User: Which surface does this nanobody cover on its target, small ribosomal subunit protein uS17 from the Patescibacteria group?

Target: MSKVSTAATTEQPKIGGRQFNGTVVSDKNDKTIVVKVESIKQHPKYHKRYTVSRRFKVHDEKNEYHVGDKVVFVECRPLSRDKRWRVSHKI

Starting nanobody: QVQLVESGGGLVQAGDSLRLSCAASGRTVVIYAMAWFRQAPGKEREFVAAINWNNGKPYYADSVRGRFTISKDNAKNTVNLRMNSLKSEDTAIYYCAASWVTIEYGGYRESEYDYWGQGTQVTVSS

Predicted starting complex, target first:
């Protein structure tokens, strides 16, 4: 007998949880993609604008997203130590 | 597809007020900044106003500061531009723009925006 209530609970988005847009940069691991999120910053003294990025481990239950895809991902209950995000949809 | 839809444009007289609205339609992308740009006949498109989505901080071109107010709807993905004390120089096509990345200190450059509306005409007669 399997109890999957915890897995089903952790796959659902949190009410009011954070969402991000990003580009998939790795799809090598089973049910896990790495998604890059970019921001535009401005140097406070010189006013030069530059791009910074951050990477997230994101759950992809069906392995349906691949490098280059633009996706929205959402916060969910932790699936593992480093994985608290799941893909919502492709842009 | 994500589409931005402007509304509220029209013909008004100098001194009048007008309110523009812009909403994203279709599937939701996370919007981090929204802005209005405008293009008068024979001129380059210029920045009007922007709003940072996270903290609600507005940014204005000098030519509209004190007359125009940008705000966001708490229903999300909708930005408004209230235009008071309109002048003939405000006659232009007004474009809504949105960025899917965060932009520090507001976004005043066209290249910082990923999604663009079709524009709405504002005509201010004397």
């Amino acid at each position: 007998m399997s109890k999957v209530s915890t897995a089903a609970t952790t796959e659902q988005p949190k009410i009011g949880g954070r969402q991000f847009n990003g580009t998939v940069v790795s799809d090598k691991n089973d049910k896990t993609i790495v998604v890059k999120v970019e921001s535009i910053k401005q140097h406070p003294k010189y006013h030069k604008r530059y791009t910074v990025s951050r990477r997230f481990k994101v759950h992809d239950e069906k392995n349906e997203y691949h490098v280059g895809d633009k996706v929205v991902f959402v916060e969910c209950r932790p699936l593992s130590r480093d994985k608290r995000w799941r893909v919502s949809h492709k842009i | 597809q994500v589409q931005l839809v402007e509304s509220g444009g029209g013909l008004v007289q100098a001194g009048d007020s007008l309110r523009l609205s812009c909403a994203a339609s279709g599937r939701t992308v996370v919007i981090y900044a929204m802005a209005w740009f405008r293009q008068a006949p024979g001129k380059e498109r210029e920045f009007v106003a922007a709003i940072n989505w996270n903290n609600g901080k507005p940014y204005y071109a000098d030519s509209v500061r004190g007359r125009f107010t940008i705000s966001k709807d708490n229903a999300k993905n909708t930005v408004n531009l209230r235009m008071n004390s309109l002048k003939s120089e405000d006659t232009a096509i007004y474009y809504c723009a949105a960025s899917w990345v965060t932009i520090e200190y507001g976004g005043y450059r066209e290249s910082e925006y990923d999604y663009w509306g079709q524009g709405t005409q504002v005509t201010v007669s004397s």

Expert: It covers mostly strands. CDR1 lies against target Q19, N21 and H89, while CDR3 runs along target E38 to Q42 and reaches R49. Numbering is sequential along each chain, not an antibody scheme. The structures are computed, and every effect on binding is a judgment from a model's rating of the interface, not a measurement.

User: What do the binder swaps T102P, Y105R, G106Y and E112R do?

Expert: Predicted binding is far weaker, with no reliable pose. Proline cannot donate a backbone hydrogen bond to target I40, and R112 replaces a salt bridge to target R49 with a like charge. Either could contribute.

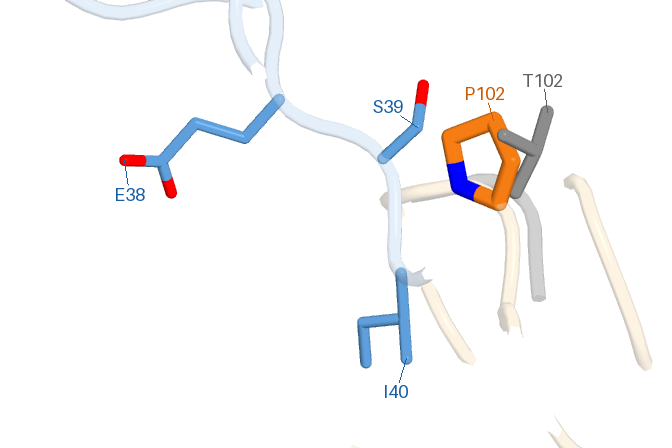
T102P laid onto the earlier pose by target E38, S39 and I40, with the old side chain gray, the new orange and target residues blue. Only one of the repeated predictions is pictured each time, with dashes for its possible hydrogen bonds; only those that persist from model to model count as bonds in the text.

User: And V101R, T102I, R109Y and S111D?

Expert: Predicted affinity increases, making this variant the incumbent. The pose shifts. I102 trades threonine's hydrogen bond to target S39 for packing against F20 and S39, and its backbone pairs with target E38 as well as I40. R101 keeps valine's contact with target I40. At previously idle positions, Y109 leans on target R49 and D111 forms a salt bridge with it.

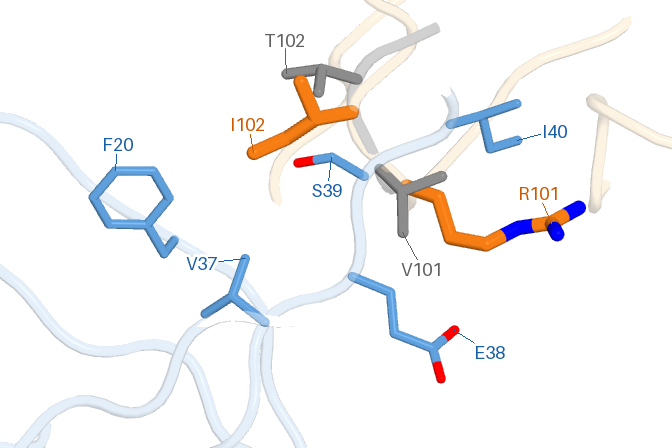
T102I and V101R beside target F20 and V37 to I40.

User: What about R101F, I102T, E104D and Y109D?

Expert: They are expected to hurt badly, leaving no trustworthy placement. The replaced residues touch target F20, E38 to K41 and R49, so the cause could lie anywhere among them.

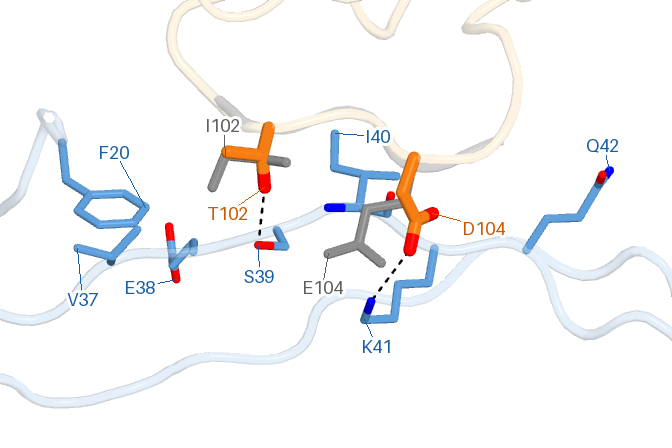
I102T and E104D near target F20 and V37 to Q42.

User: I102T alone?

Expert: Predicted binding is weaker. The smaller, more polar threonine loses target F20 and the backbone bond to E38, and binder Y32 loses its contacts with target F20 and N21. Isoleucine probably suits the greasy spot beside that ring.

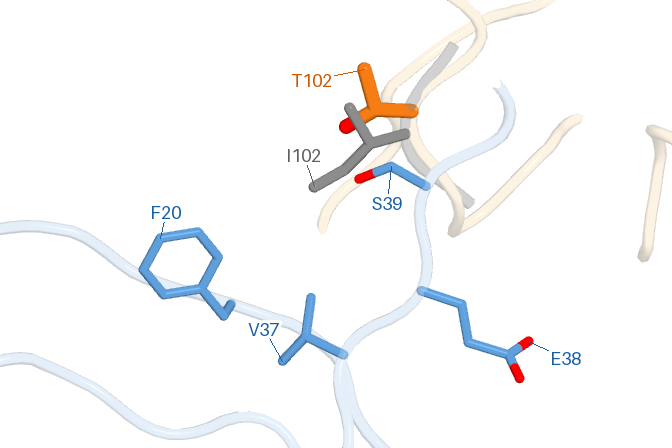
I102T beside target F20, E38 and S39.

User: R101F together with I102T?

Expert: Predicted affinity decreases sharply, and the pose becomes uncertain. I102T alone keeps a pose, which implicates R101F in this background. Perhaps a rigid ring fits against target I40 less easily than a flexible arginine.

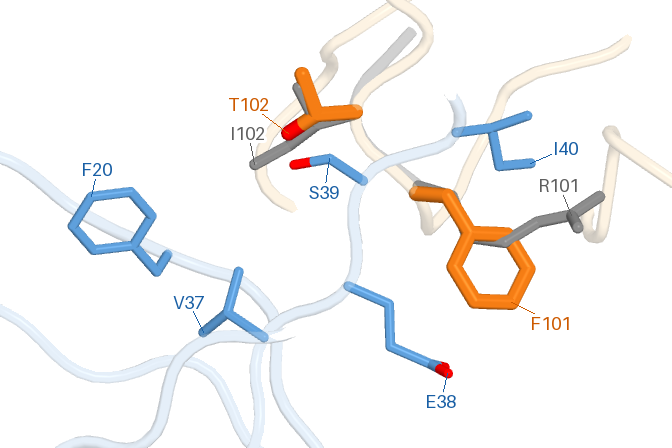
I102T and R101F near target F20 and V37 to I40.

User: In CDR1, T28Y and V30P?

Expert: The pair is predicted to impair binding severely. Y28 adds contacts with target Q19 and V72, but P30 loses target Q19, F20 and the backbone hydrogen bond to N21. That bond may matter, as proline has no amide hydrogen to offer.

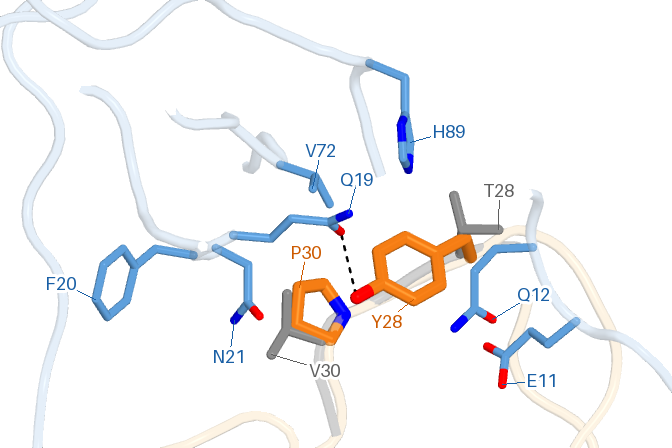
V30P and T28Y near target Q19, N21, V72 and H89, with the old binder laid onto the new pose.

User: V30F with I102S?

Expert: Predicted binding is much weaker. F30 keeps the bond to target N21, but both positions lose target F20, and the small, polar S102 only grazes target E38 to I40. The blame cannot be divided.

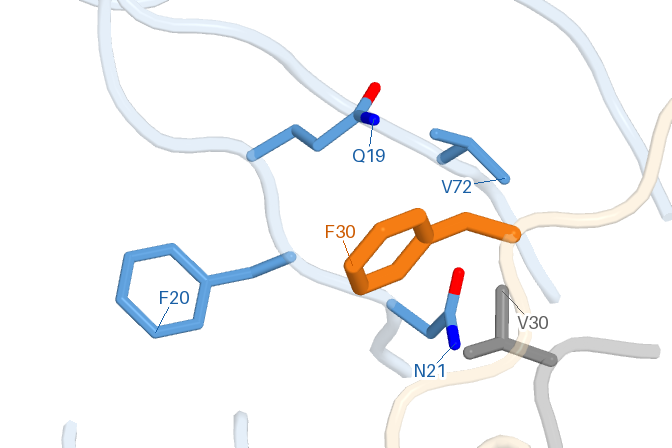
V30F beside target Q19, F20, N21 and V72.

User: V29F and R101G?

Expert: These are expected to hurt greatly, and no dependable pose emerges. A ring may crowd target I91, where valine rests, while glycine removes the side chain lying against target I40.

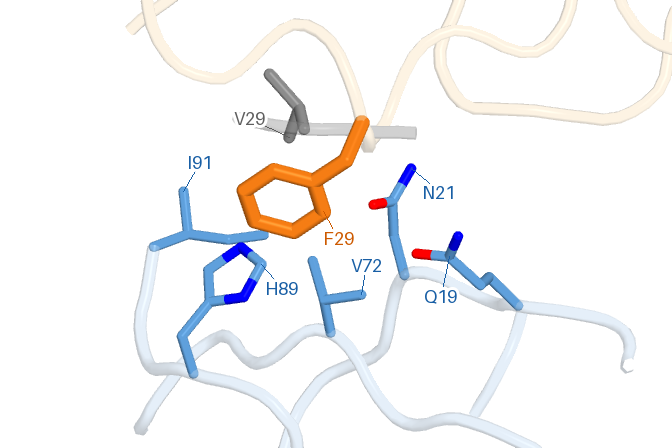
V29F laid onto the earlier pose near target N21, H89 and I91.

User: A33N?

Expert: Predicted affinity is essentially unchanged, so the incumbent stays. Neither residue touches the target steadily.

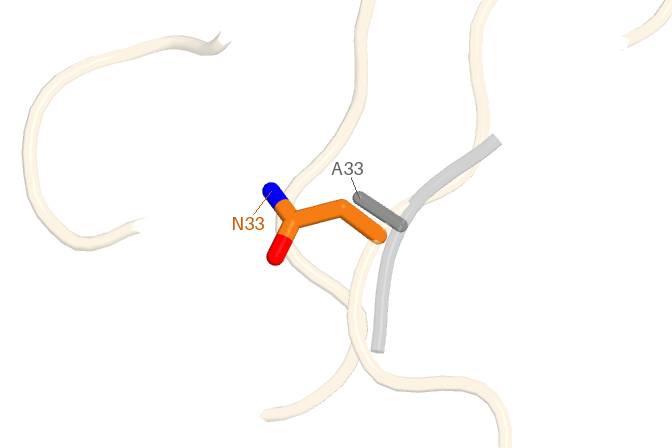
A33N, with no target residue close enough to draw.

User: I102H?

Expert: It is predicted to impair binding. Like threonine, the polar histidine keeps target S39 and I40 but loses F20 and the backbone bond to E38.

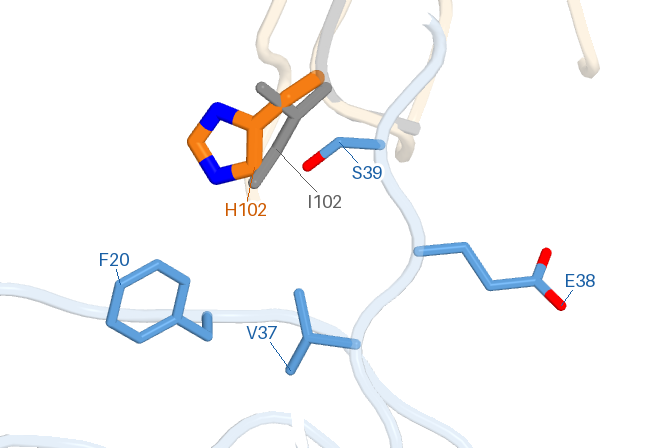
I102H beside target F20, E38 and S39.

User: Y109F?

Expert: Predicted binding holds level, and the swap is not kept. Both rings lie against target R49, so the hydroxyl seems dispensable.

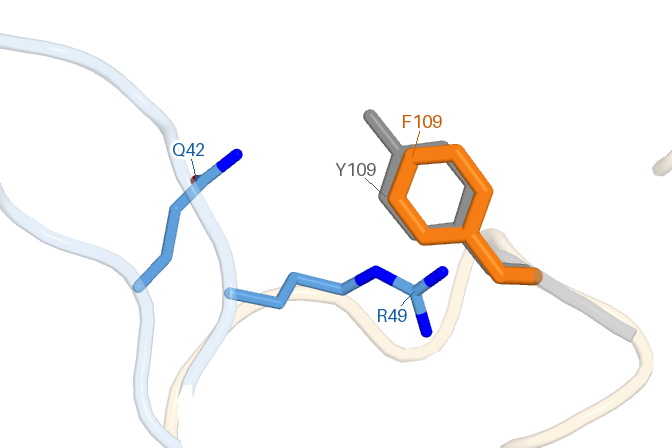
Y109F near target Q42 and R49.

User: I102K and Y109E?

Expert: Predicted affinity decreases. K102 gives up target F20 and the E38 backbone bond, suggesting that charge suits this spot poorly. E109 still touches target R49 but forms no salt bridge, and its own effect is unclear.

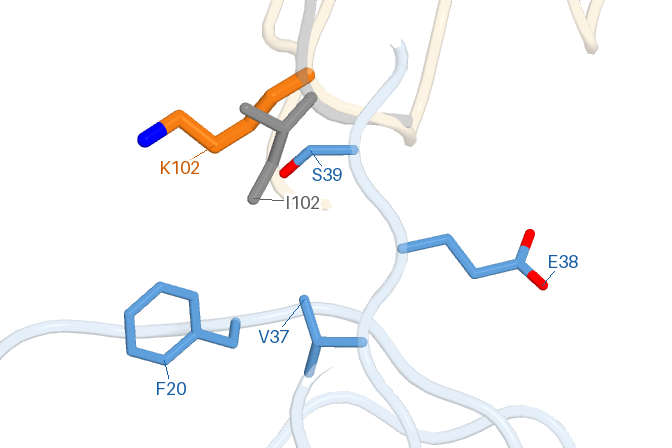
I102K beside target F20, E38 and S39.

User: V29L and V30I?

Expert: Together they are expected to help, and both carry forward. L29 touches target I91 as valine does, while I30 loses target V72 and binder Y32 loses target F20 and N21. The contacts do not explain the gain.

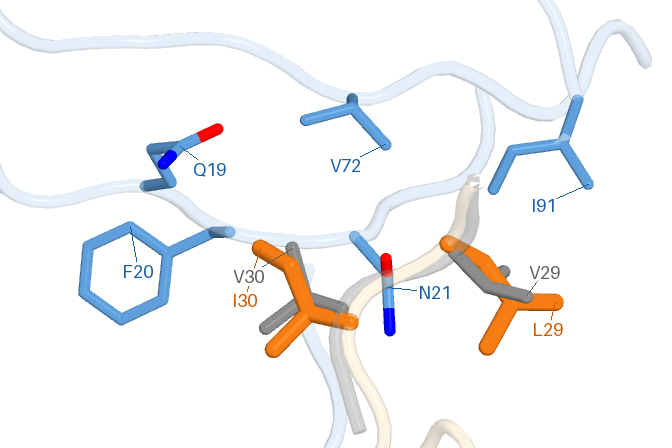
V30I and V29L near target Q19 to N21, V72 and I91.

User: And I30V from there?

Expert: Predicted binding is stronger, giving a new incumbent. V30 regains target V72 and binder Y32 regains target N21, though L29 leaves target I91. The shorter branched side chain apparently fits better, which credits the previous gain to V29L.

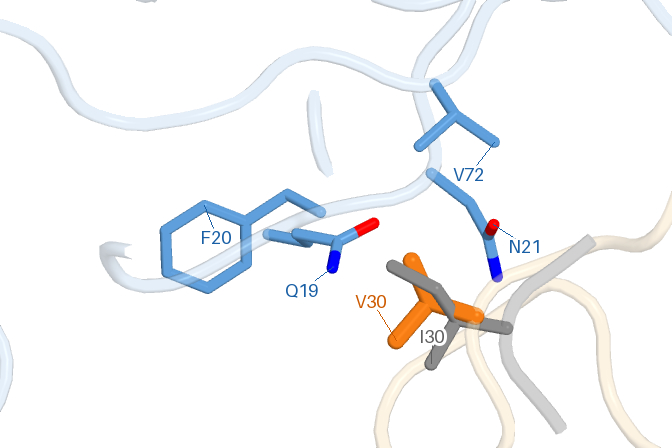
I30V beside target Q19, F20, N21 and V72.

User: I102L with E112T?

Expert: Predicted affinity decreases steeply. Leucine keeps the backbone pairing but loses target F20 and V37, and T112 gives up the salt bridge to target R49, scarcely reaching it or I40. Shape, charge or both may be responsible.

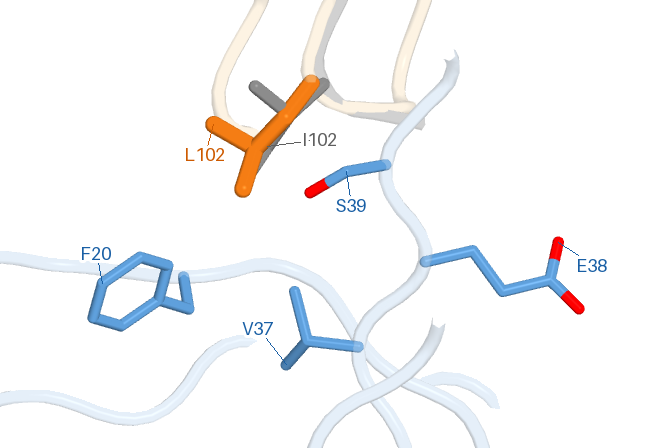
I102L beside target F20 and V37 to S39.

User: R27L, Y32V, R101F and D111L?

Expert: The set is predicted to impair binding heavily, with no credible pose. It removes side chains that hydrogen-bond to the backbone of target K90 and N21, touch target E38 and I40, and form a salt bridge with target R49. No single cause stands out.

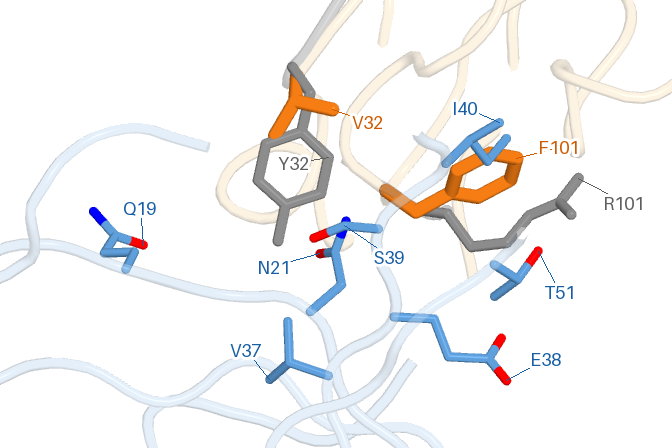
R101F and Y32V laid onto the earlier pose near target N21, E38 and I40.

User: L29V and S99P?

Expert: They are predicted to improve binding, and this variant becomes the incumbent. Position 29 moves from target N21 back to I91, and binder R101 gains a hydrogen bond to target T51. Only P99 separates this sequence from the earlier V29 incumbent, so it earns credit. Like serine, it merely brushes target N21, so it may work by stiffening CDR3.

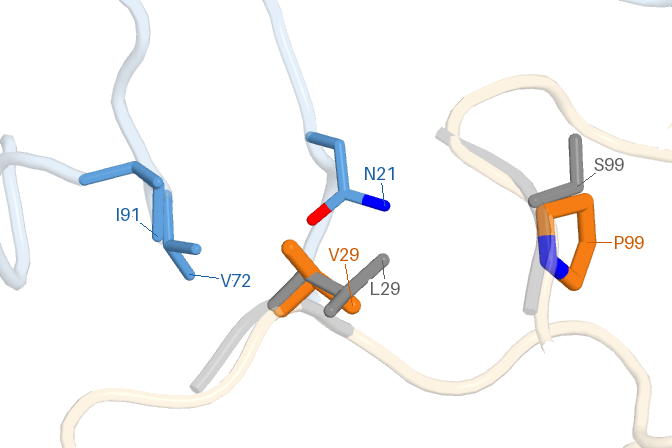
L29V and S99P near target N21, V72 and I91.

User: R101K?

Expert: Predicted affinity stays about the same, so arginine remains. Lysine keeps target E38 and I40 but loses the hydrogen bond to T51, which seems optional.

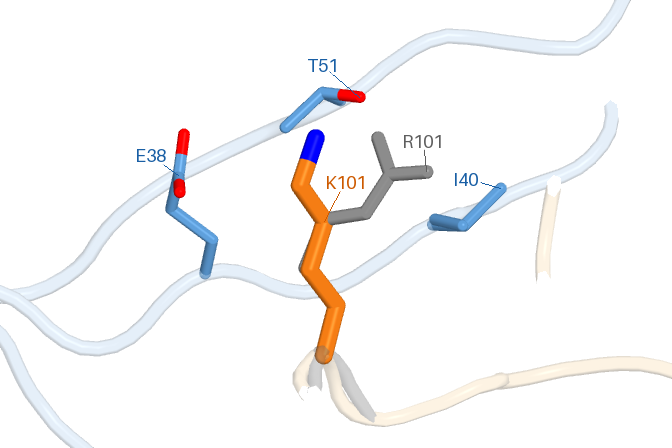
R101K beside target E38, I40 and T51.

User: I102G with Y105T?

Expert: The pair makes little difference to predicted binding and is not kept. Glycine loses target F20 and S39 yet preserves backbone pairing with E38 and I40. T105 settles against target I40, K41 and Q42, closer than tyrosine, and may compensate. Touching F20 from position 102 is thus not always required.

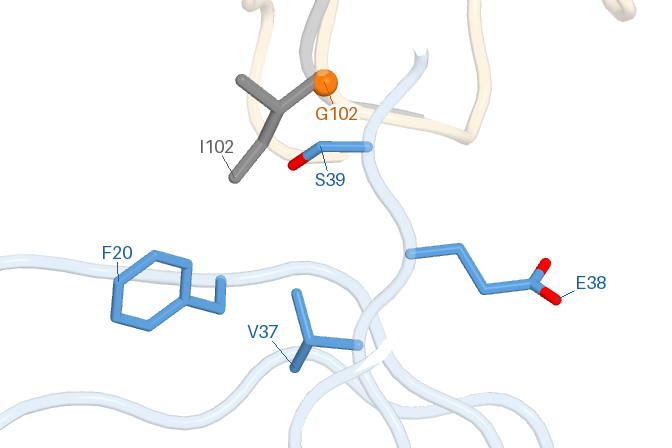
I102G beside target F20, E38 and S39.

User: Which design is best overall?

Expert: The one carrying S99P, V101R, T102I, R109Y and S111D. Its predicted binding is far stronger than the starting nanobody's, and its modelled interface is confident.

Final nanobody: QVQLVESGGGLVQAGDSLRLSCAASGRTVVIYAMAWFRQAPGKEREFVAAINWNNGKPYYADSVRGRFTISKDNAKNTVNLRMNSLKSEDTAIYYCAAPWRIIEYGGYYEDEYDYWGQGTQVTVSS

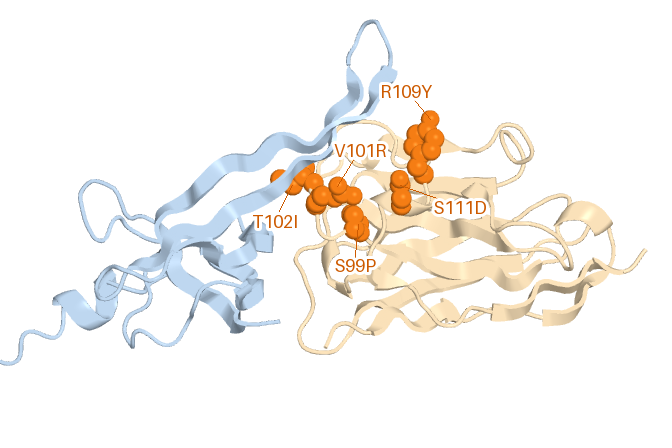
The final complex, with target pale blue, binder pale orange and side chains changed from the start as orange spheres.

User: So what does this target want from a binder?

Expert: The predictions favor backbone pairing with its strand at E38 and I40, supplied by binder positions 102 and 104. Isoleucine suits 102, where it also reaches target F20. Position 101 takes a long, basic side chain, and proline is favored at 99.

Around target N21, the predictions favor a compact valine at binder 30. The best design also keeps Y32 and W100 there, with V29 against target I91, though W100 is never varied. Target R49 is met by an aromatic ring at 109 and acids at 111 and 112, whose separate contributions are untested.

The predictions argue against threonine or histidine at 102. More tentatively, since these swaps come in groups, they disfavor other polar residues there, phenylalanine at 101, rings at 29 or 30, proline where the backbone bonds to the target, and removing the acids facing target R49.